# Fitting a helical minibinder to a cold-shock protein

The surface covered by this binder belonged to a cold-shock protein from *Microvirga*. It was a patch of loops and neighbouring strands, where alanine and leucine lay among glutamines and charged side chains of both signs.

Target sequence: MPHAFQVGQLVRATGKFSDRTGQDGVYEVVRLLPPDTDGVPKYRIRSQALGQERVVNQPEIAKGPQG

The binder was a 79-residue miniprotein with three helices.

Starting sequence: HEEVSESAVDEMLNAFQNTIRKKGLPVVELSRKDAREIHRQVAKFAREQQEKGEEDWDKQYDATVNFMLKLLKKLIASQ

The patch included the target's loop residues Gln23 and Asp24, another loop carrying Gln48, Ala49 and Leu50, and the strand from Gly51 to Arg54. From here on, residues belong to the binder unless identified as the target's.

In each trial, a script made substitutions in the current lead, meaning the best design up to that point. All structures and binding outcomes were computed, with no affinity measurements behind them.

## Trial 1: All three helices

The first variant combined Lys22→Ser in helix 1, His39→Tyr in helix 2, and Trp57→Glu and Tyr61→Leu in helix 3. The starting design had no reliable placement on the target, so its contacts were unknown.

Predicted binding was essentially unchanged, and the start remained the current lead. The variant's placement was also uncertain.

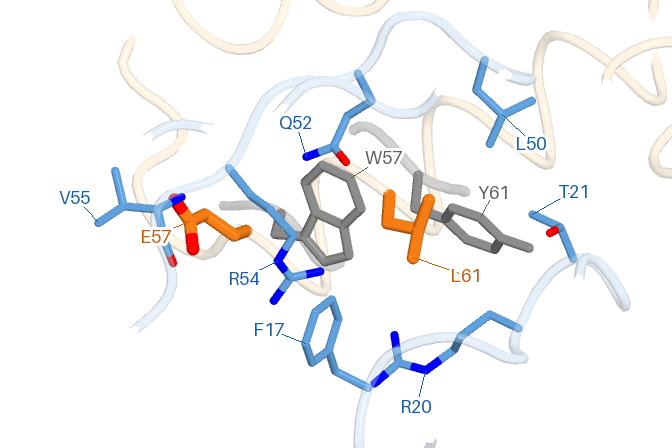
Trp57→Glu and Tyr61→Leu with target Leu50, Gln52 and Arg54, showing old side chains in gray, new ones in orange and target residues in blue. Dashes in these pictures mark polar contacts in a single prediction; the text follows the consensus of the predictions, so the two can differ.

## Trial 2: Helix 2

His39→Ile exchanged a polar ring for a branched hydrocarbon, while Ala43→Glu added a negative charge one turn along. The result was a poorer predicted binder and was dropped. Without a trustworthy pose, the cause stayed open.

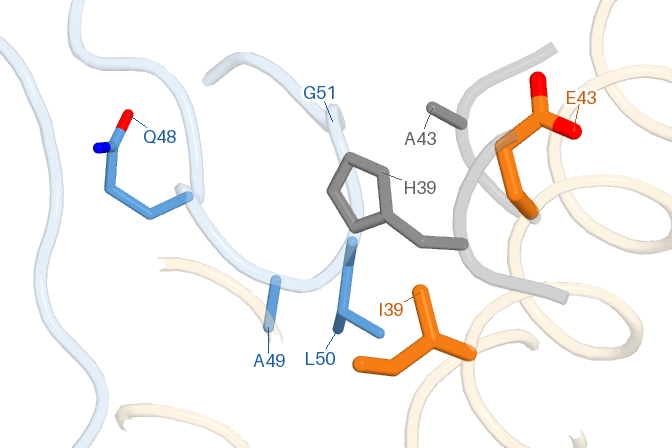
His39→Ile and Ala43→Glu with target residues Gln48 through Gly51.

## Trial 3: Two alanines

Ala15→Met in helix 1 and Ala46→Lys in helix 2 both replaced a methyl group with a long, flexible side chain. This variant scored below the start, and no dependable contacts were available to explain why.

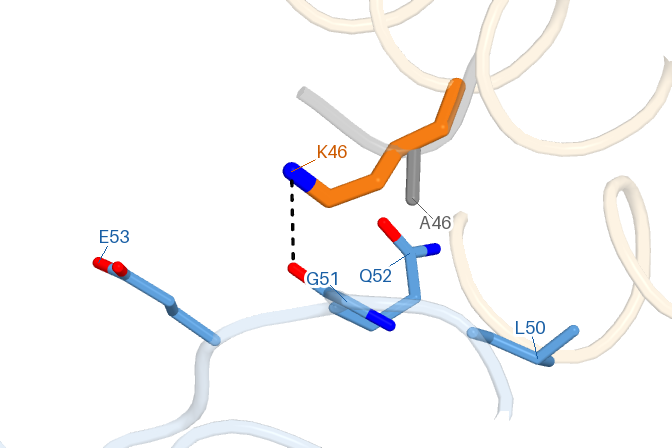
Ala46→Lys with target residues Leu50 through Glu53.

## Trial 4: Positions 11 and 46

Glu11→Asp shortened an acidic side chain in helix 1, and Ala46→Arg added a positive charge to helix 2. Predicted binding was reduced, with the pose still unresolved. Position 46 may have disfavored long basic residues, although neither lysine nor arginine was tested alone.

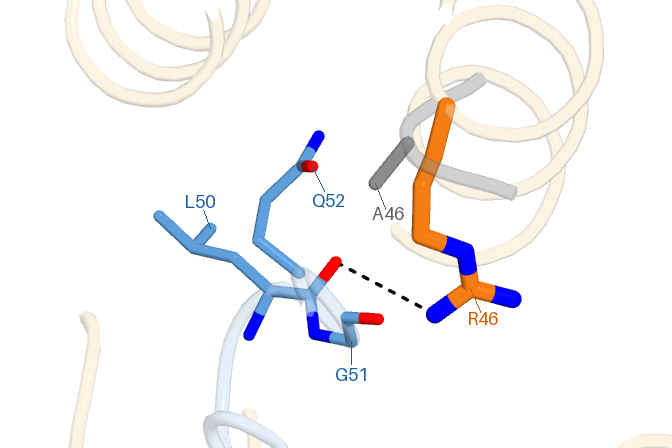
Ala46→Arg with target Leu50, Gly51 and Gln52.

## Trial 5: The opening loop and later helices

Glu3→Leu in the opening loop came with Gln50→Met in helix 2 and Asp58→Lys and Val65→Gly in helix 3. Together they were expected to reduce affinity. No clear interface emerged, but glycine tends to destabilize helices and may have contributed.

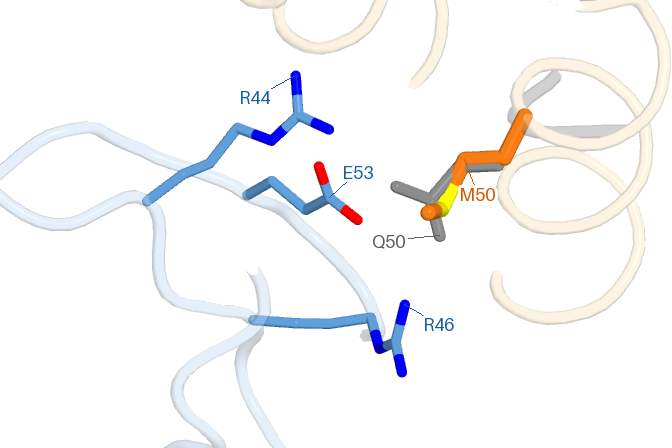
Gln50→Met in superimposed designs, with target Arg44, Arg46 and Glu53.

## Trial 6: Helices 2 and 3

Helix 2 received Val42→Gly and Gln50→Phe, while helix 3 received Asp58→Gln and Tyr61→Glu. The combination scored below the starting design. Its docking was too uncertain to trace the loss to any residue.

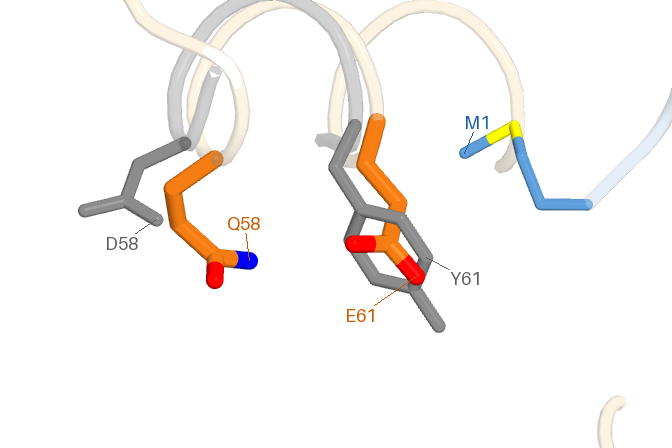
Tyr61→Glu and Asp58→Gln in superimposed designs, with target Met1.

## Trial 7: Positions 22 and 42

Lys22→Leu and Val42→Phe added hydrophobic surface to helices 1 and 2. Predicted binding fell, and the binder still had no well-defined site. Extra hydrophobicity at these positions was apparently not enough to supply one.

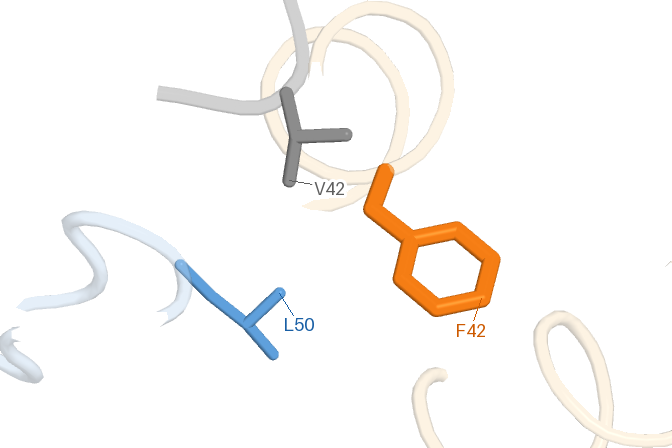
Val42→Phe with target Leu50.

## Trial 8: Positions 39 and 46

His39→Pro and Ala46→Thr both altered helix 2. They gave a poorer predicted binder, again without a credible pose. The helix itself may have suffered, since proline lacks a backbone hydrogen-bond donor and threonine favors helices less than alanine does.

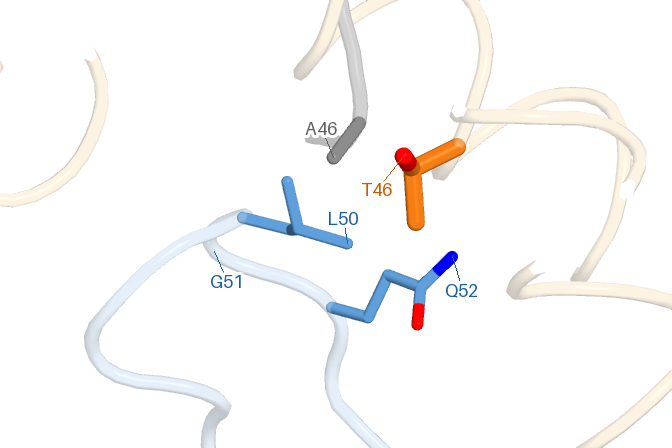
Ala46→Thr with target Leu50, Gly51 and Gln52.

## Trial 9: Helix 3

Asp58→Glu lengthened an acidic side chain, and Val65→Ala trimmed a hydrophobic one. The pair was expected to reduce affinity, for reasons the uncertain structures could not reveal. The starting design was still the current lead.

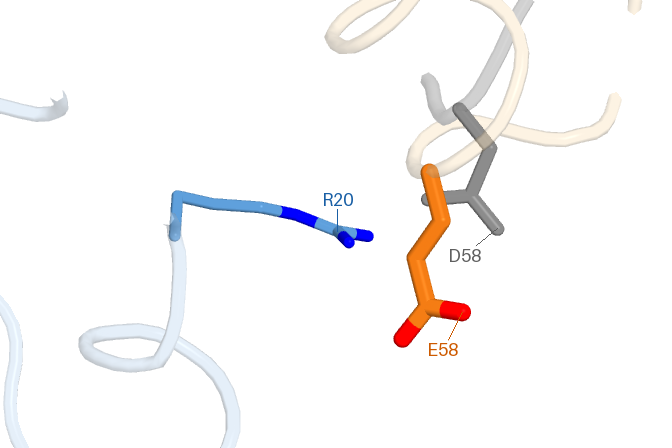
Asp58→Glu with target Arg20.

## Trial 10: Positions 3 and 57

Glu3→Ser removed a charge from the opening loop, and Trp57→Ala removed a large aromatic group from helix 3. Neither old residue had established contacts.

Predicted binding improved greatly, and this variant became the current lead. It adopted a well-defined pose in which Ala57 rested against target Arg54 and hydrogen-bonded through its backbone to target Gln52. Ser3 made no lasting contact.

A small residue at 57 plausibly let the helix approach the target strand, though the two substitutions were not separated. Trial 1 had also removed the tryptophan without benefit, but used glutamate and changed other positions too.

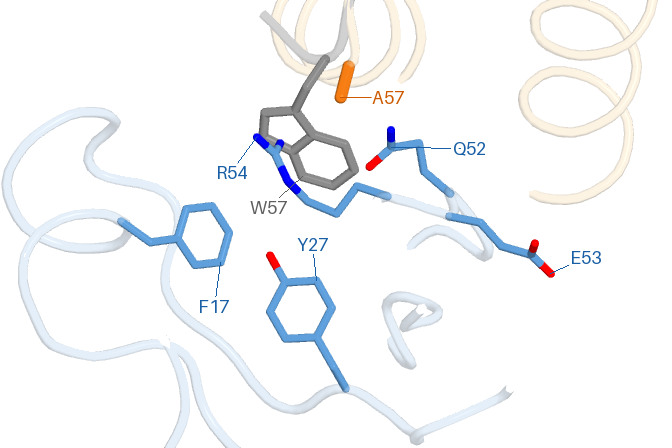
Trp57→Ala with target Gln52, Glu53 and Arg54.

## Trial 11: Two acidic residues

Glu11→Tyr and Asp58→Trp put aromatic rings into helices 1 and 3. Glu11 had lain against target Val26, Gln48 and Ala49. Asp58 had formed salt bridges with target Arg20 and Arg54 and a hydrogen bond with target Gln23.

The variant scored far below the current lead and could no longer be placed reliably. Tryptophan cannot replace a carboxylate's charge pairing with arginine, which was a likely cause, though bulk at position 11 may also have mattered.

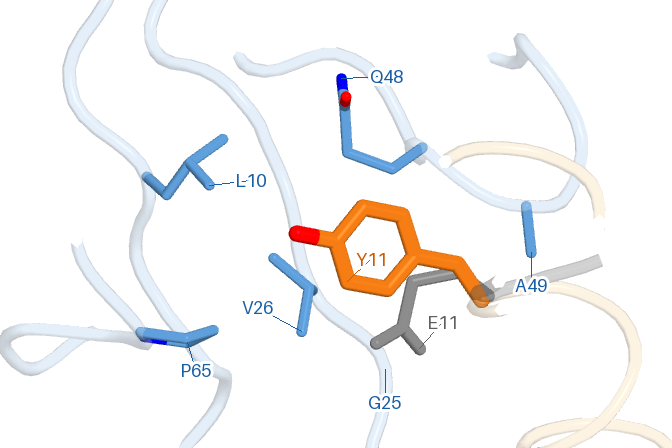
Glu11→Tyr with target Val26, Gln48 and Ala49.

## Trial 12: Positions 11, 12, 50 and 64

Glu11→Met and Met12→Ile in helix 1 were joined by Gln50→His in helix 2 and Thr64→Gly in helix 3. Glu11 had the contacts just described, and Met12 grazed target Ala49. Gln50 lightly touched target Arg44 and Glu53, while Thr64 sat against target Leu50.

This was a much poorer predicted binder and was discarded. With its pose unresolved, one possible explanation was that glycine both removed packing against target Leu50 and loosened helix 3.

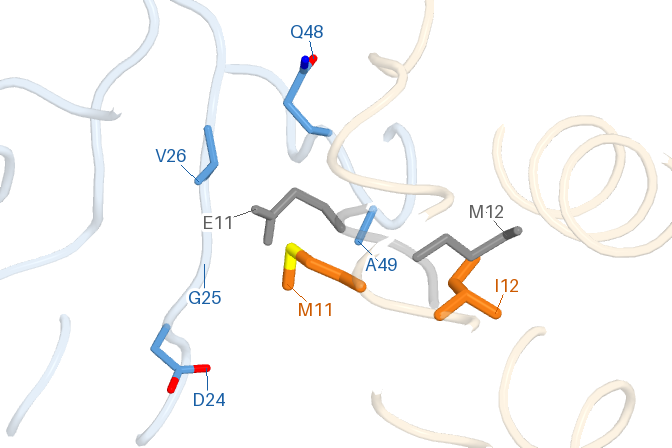
Glu11→Met and Met12→Ile in superimposed designs, with target Val26, Gln48 and Ala49.

## Trial 13: One face of helix 1

Ala8→Gln, Glu11→Ala, Ala15→Leu and Asn18→Lys ran along successive helical turns. Ala8 had skimmed target Gln48 and Ala49, while Glu11 lay against both and against target Val26. Ala15 only just reached target Ala49, and Asn18 had no consistent partner.

The set was expected to enhance affinity and was carried forward. Leu15 packed against target Ala49 and Leu50. Lys18 formed a salt bridge with target Asp24 and a hydrogen bond to the backbone of target Gly22. Ala11 stayed against target Gln48 and Ala49, which Gln8 touched lightly, and Gln50 settled against target Glu53.

Fuller hydrophobic packing and the new charge pair probably helped, but no substitution could be credited alone.

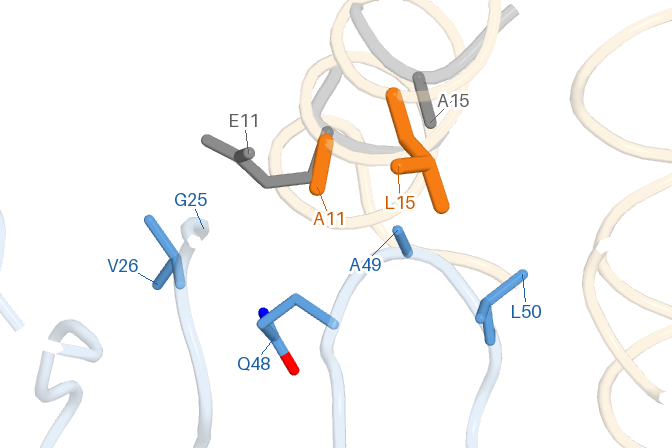
Glu11→Ala and Ala15→Leu with target Gln48, Ala49 and Leu50.

## Trial 14: Positions 8, 18, 46 and 68

This trial made Gln8→Asn and Lys18→Gln in helix 1, Ala46→Gly in helix 2 and Met68→Ala in helix 3. On the target, Gln8 had brushed Gln48 and Ala49, and the binder's Lys18 had engaged Gly22 and Asp24. Ala46 had rested on target Gln52, and Met68 had grazed target Leu50.

Predicted binding was sharply reduced, so none was kept. Asn8 hydrogen-bonded to target Gln48 and Gln18 to the backbone of target Gln23, but the salt bridge disappeared and positions 46 and 68 lost contact. The new hydrogen bonds apparently could not offset the lost charge pairing and packing.

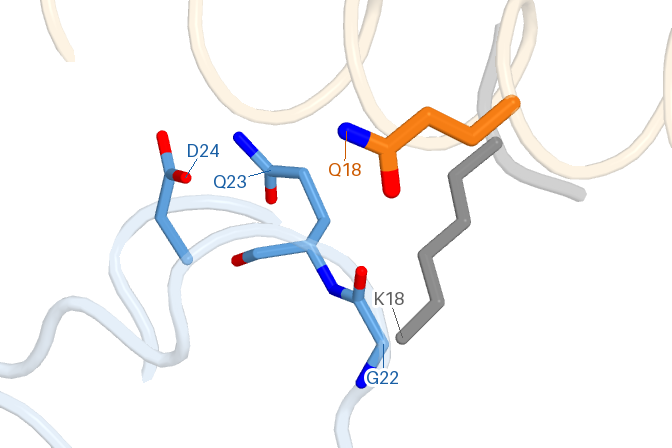
Lys18→Gln with target Gly22, Gln23 and Asp24.

## Trial 15: Positions 29 and 50

Glu29→Lys reversed a loop charge that had no regular target contact. Gln50→Arg replaced a helix 2 residue that lay against target Glu53 and hydrogen-bonded to its side chain and backbone.

The variant scored above the current lead and replaced it. Arg50 kept the packing, formed a salt bridge with target Glu53 and hydrogen-bonded to the backbone of target Gly51. Gln8 and Met68 also sat more snugly against the target.

The new charge pair was the likeliest explanation. Lys29 made no steady contact, although a longer-range electrostatic effect could not be excluded.

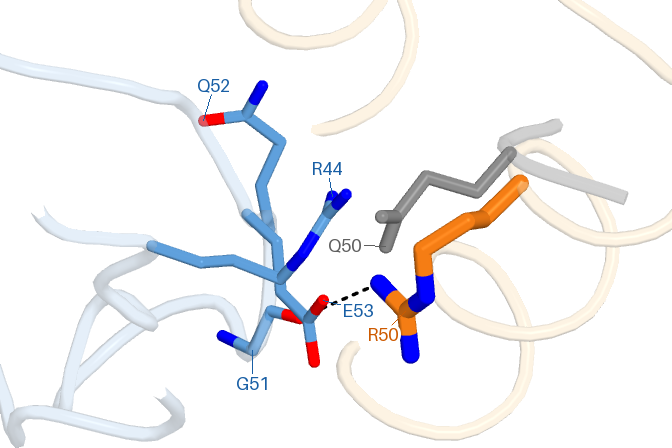
Gln50→Arg with target Arg44, Gly51 and Glu53.

## Trial 16: Positions 15 and 61

Leu15→Met in helix 1 was paired with Tyr61→Arg in helix 3. Leu15 had covered target Ala49 and Leu50, and Tyr61 had lain across target Gln23, Leu50 and Gln52.

The result was a poorer predicted binder, and the current lead stayed. Met15 retained leucine's partners and added target Asp24. Arg61 gave up the tyrosine's contacts to touch target Thr21 and form a salt bridge with target Asp24, while hydrogen bonds from Arg50 and Asp58 were lost. Aromatic packing may have been worth more here than another charge pair.

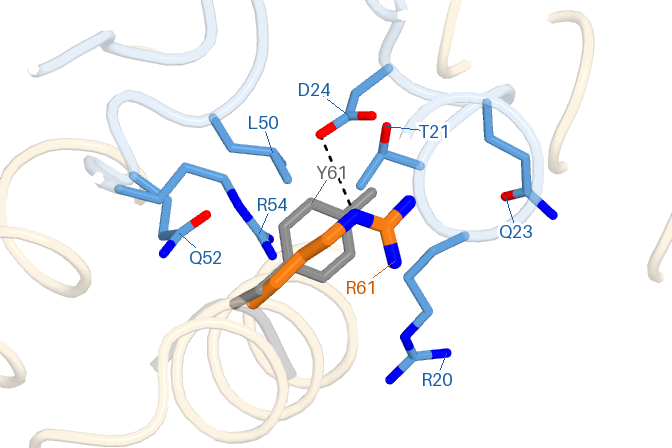
Tyr61→Arg with target Thr21, Gln23, Asp24, Leu50 and Gln52.

## Trial 17: Positions 8 and 50

Gln8→Ala shortened a side chain resting on target Gln48. Arg50→Glu reversed the charge of the residue that engaged target Gly51 and Glu53.

These substitutions were expected to reduce affinity substantially and were dropped. Glu50 found a salt bridge with target Arg44 but sat close to the negative charge of target Glu53. Ala8 made only glancing contact, and His39 and Met68 lost packing. Repulsion in place of attraction probably outweighed the new pairing, consistent with trial 15.

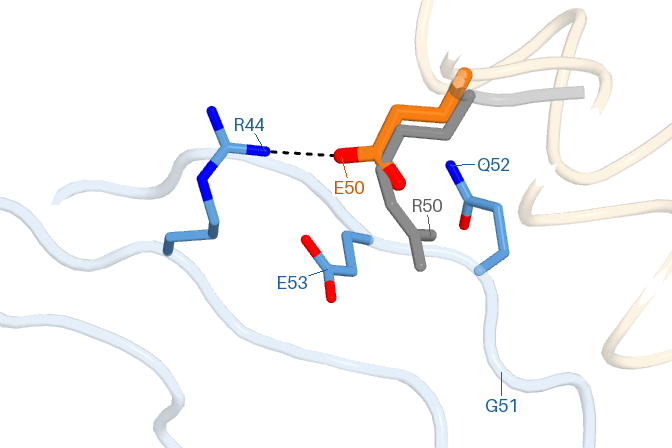
Arg50→Glu with target Arg44, Gly51 and Glu53.

## Trial 18: Positions 15 and 58

Leu15→Ile moved a side-chain branch closer to the backbone, and Asp58→Asn removed a charge while preserving size. Leu15 had contacted target Ala49 and Leu50. Asp58 had a hydrogen bond to target Gln23 and a salt bridge to target Arg54.

The variant scored far below the current lead, which was retained. The binder shifted, bringing Ile15 to target Gln23 and Gly25, and Asn58 against target Arg54 and Val55. Tyr61 gained hydrogen bonds, but the salt bridges from positions 18 and 58 were gone. Leucine's shape, aspartate's charge or both seemed to have held the helices in register.

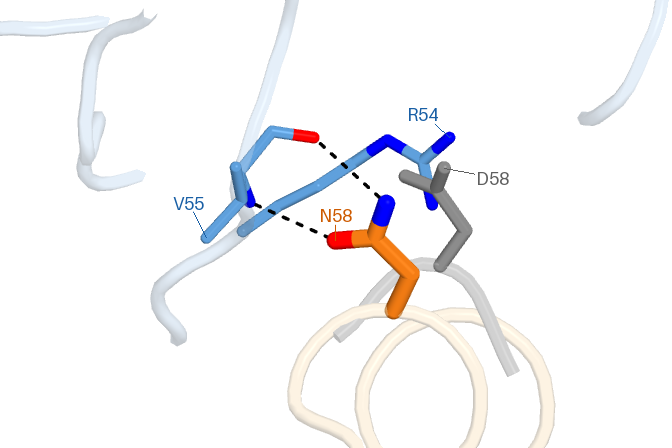
Asp58→Asn in superimposed designs, with target Arg54 and Val55.

## Trial 19: Positions 8, 50, 57 and 58

Gln8→Tyr, Arg50→Asn, Ala57→Thr and Asp58→Trp spanned all three helices. Gln8 had touched target Gln48, and Arg50 had engaged target Gly51 and Glu53. Ala57 and Asp58 had both met target Arg54, with hydrogen bonds to target Gln52 and Gln23 respectively.

Predicted binding dropped steeply, and the variant was set aside. It had no dependable pose, but the removal of charged partners and crowding at positions 57 and 58 were plausible causes.

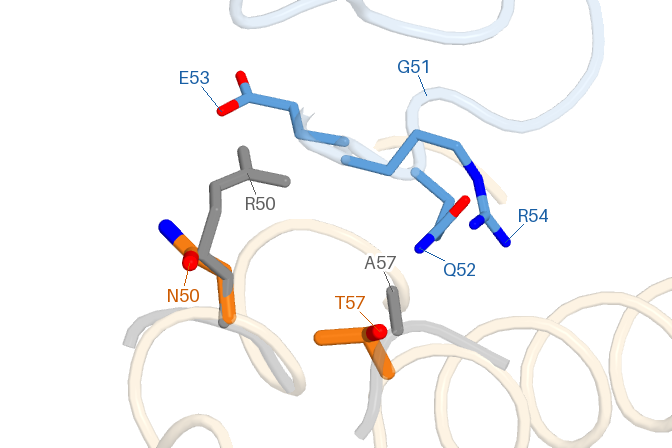
Arg50→Asn and Ala57→Thr in superimposed designs, with target residues Gly51 through Arg54.

## The final design

The best design came from trial 15 and was a far better predicted binder than the start, with a confidently modelled interface. It carried Glu3→Ser, Ala8→Gln, Glu11→Ala, Ala15→Leu, Asn18→Lys, Glu29→Lys, Gln50→Arg and Trp57→Ala.

Final sequence: HESVSESQVDAMLNLFQKTIRKKGLPVVKLSRKDAREIHRQVAKFAREQREKGEEDADKQYDATVNFMLKLLKKLIASQ

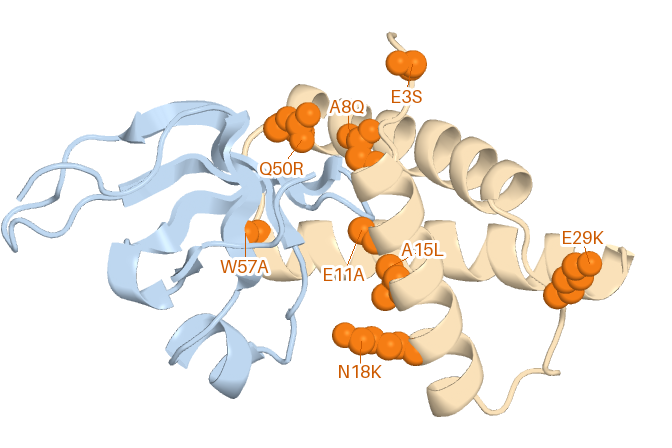
The final complex, with the target in pale blue, the binder in pale orange and side chains that differ from the start as orange spheres.

## What this target wants from a binder

The predictions favored a largely hydrophobic cradle for target Leu50, built from Leu15, Val42, Tyr61, Thr64 and Met68. Beside it, Ser7 hydrogen-bonded to target Gln48, Gln8 packed against that residue, and His39 hydrogen-bonded to the loop's backbone.

They also favored small side chains where the helices met the target: Ala11 against target Gln48 and Ala49, Ala46 against target Gln52, and Ala57 against target Arg54. Complementary charges completed the interface, with Lys18 facing target Asp24, Arg50 facing target Glu53 and Asp58 facing target Arg54.

Because substitutions always came in groups, these preferences remained inferences. With that caution, the predictions argued against an acid at position 50, bulk at 57, losing aspartate at 58, exchanging Leu15 or Tyr61, and putting glycine or proline into the helices.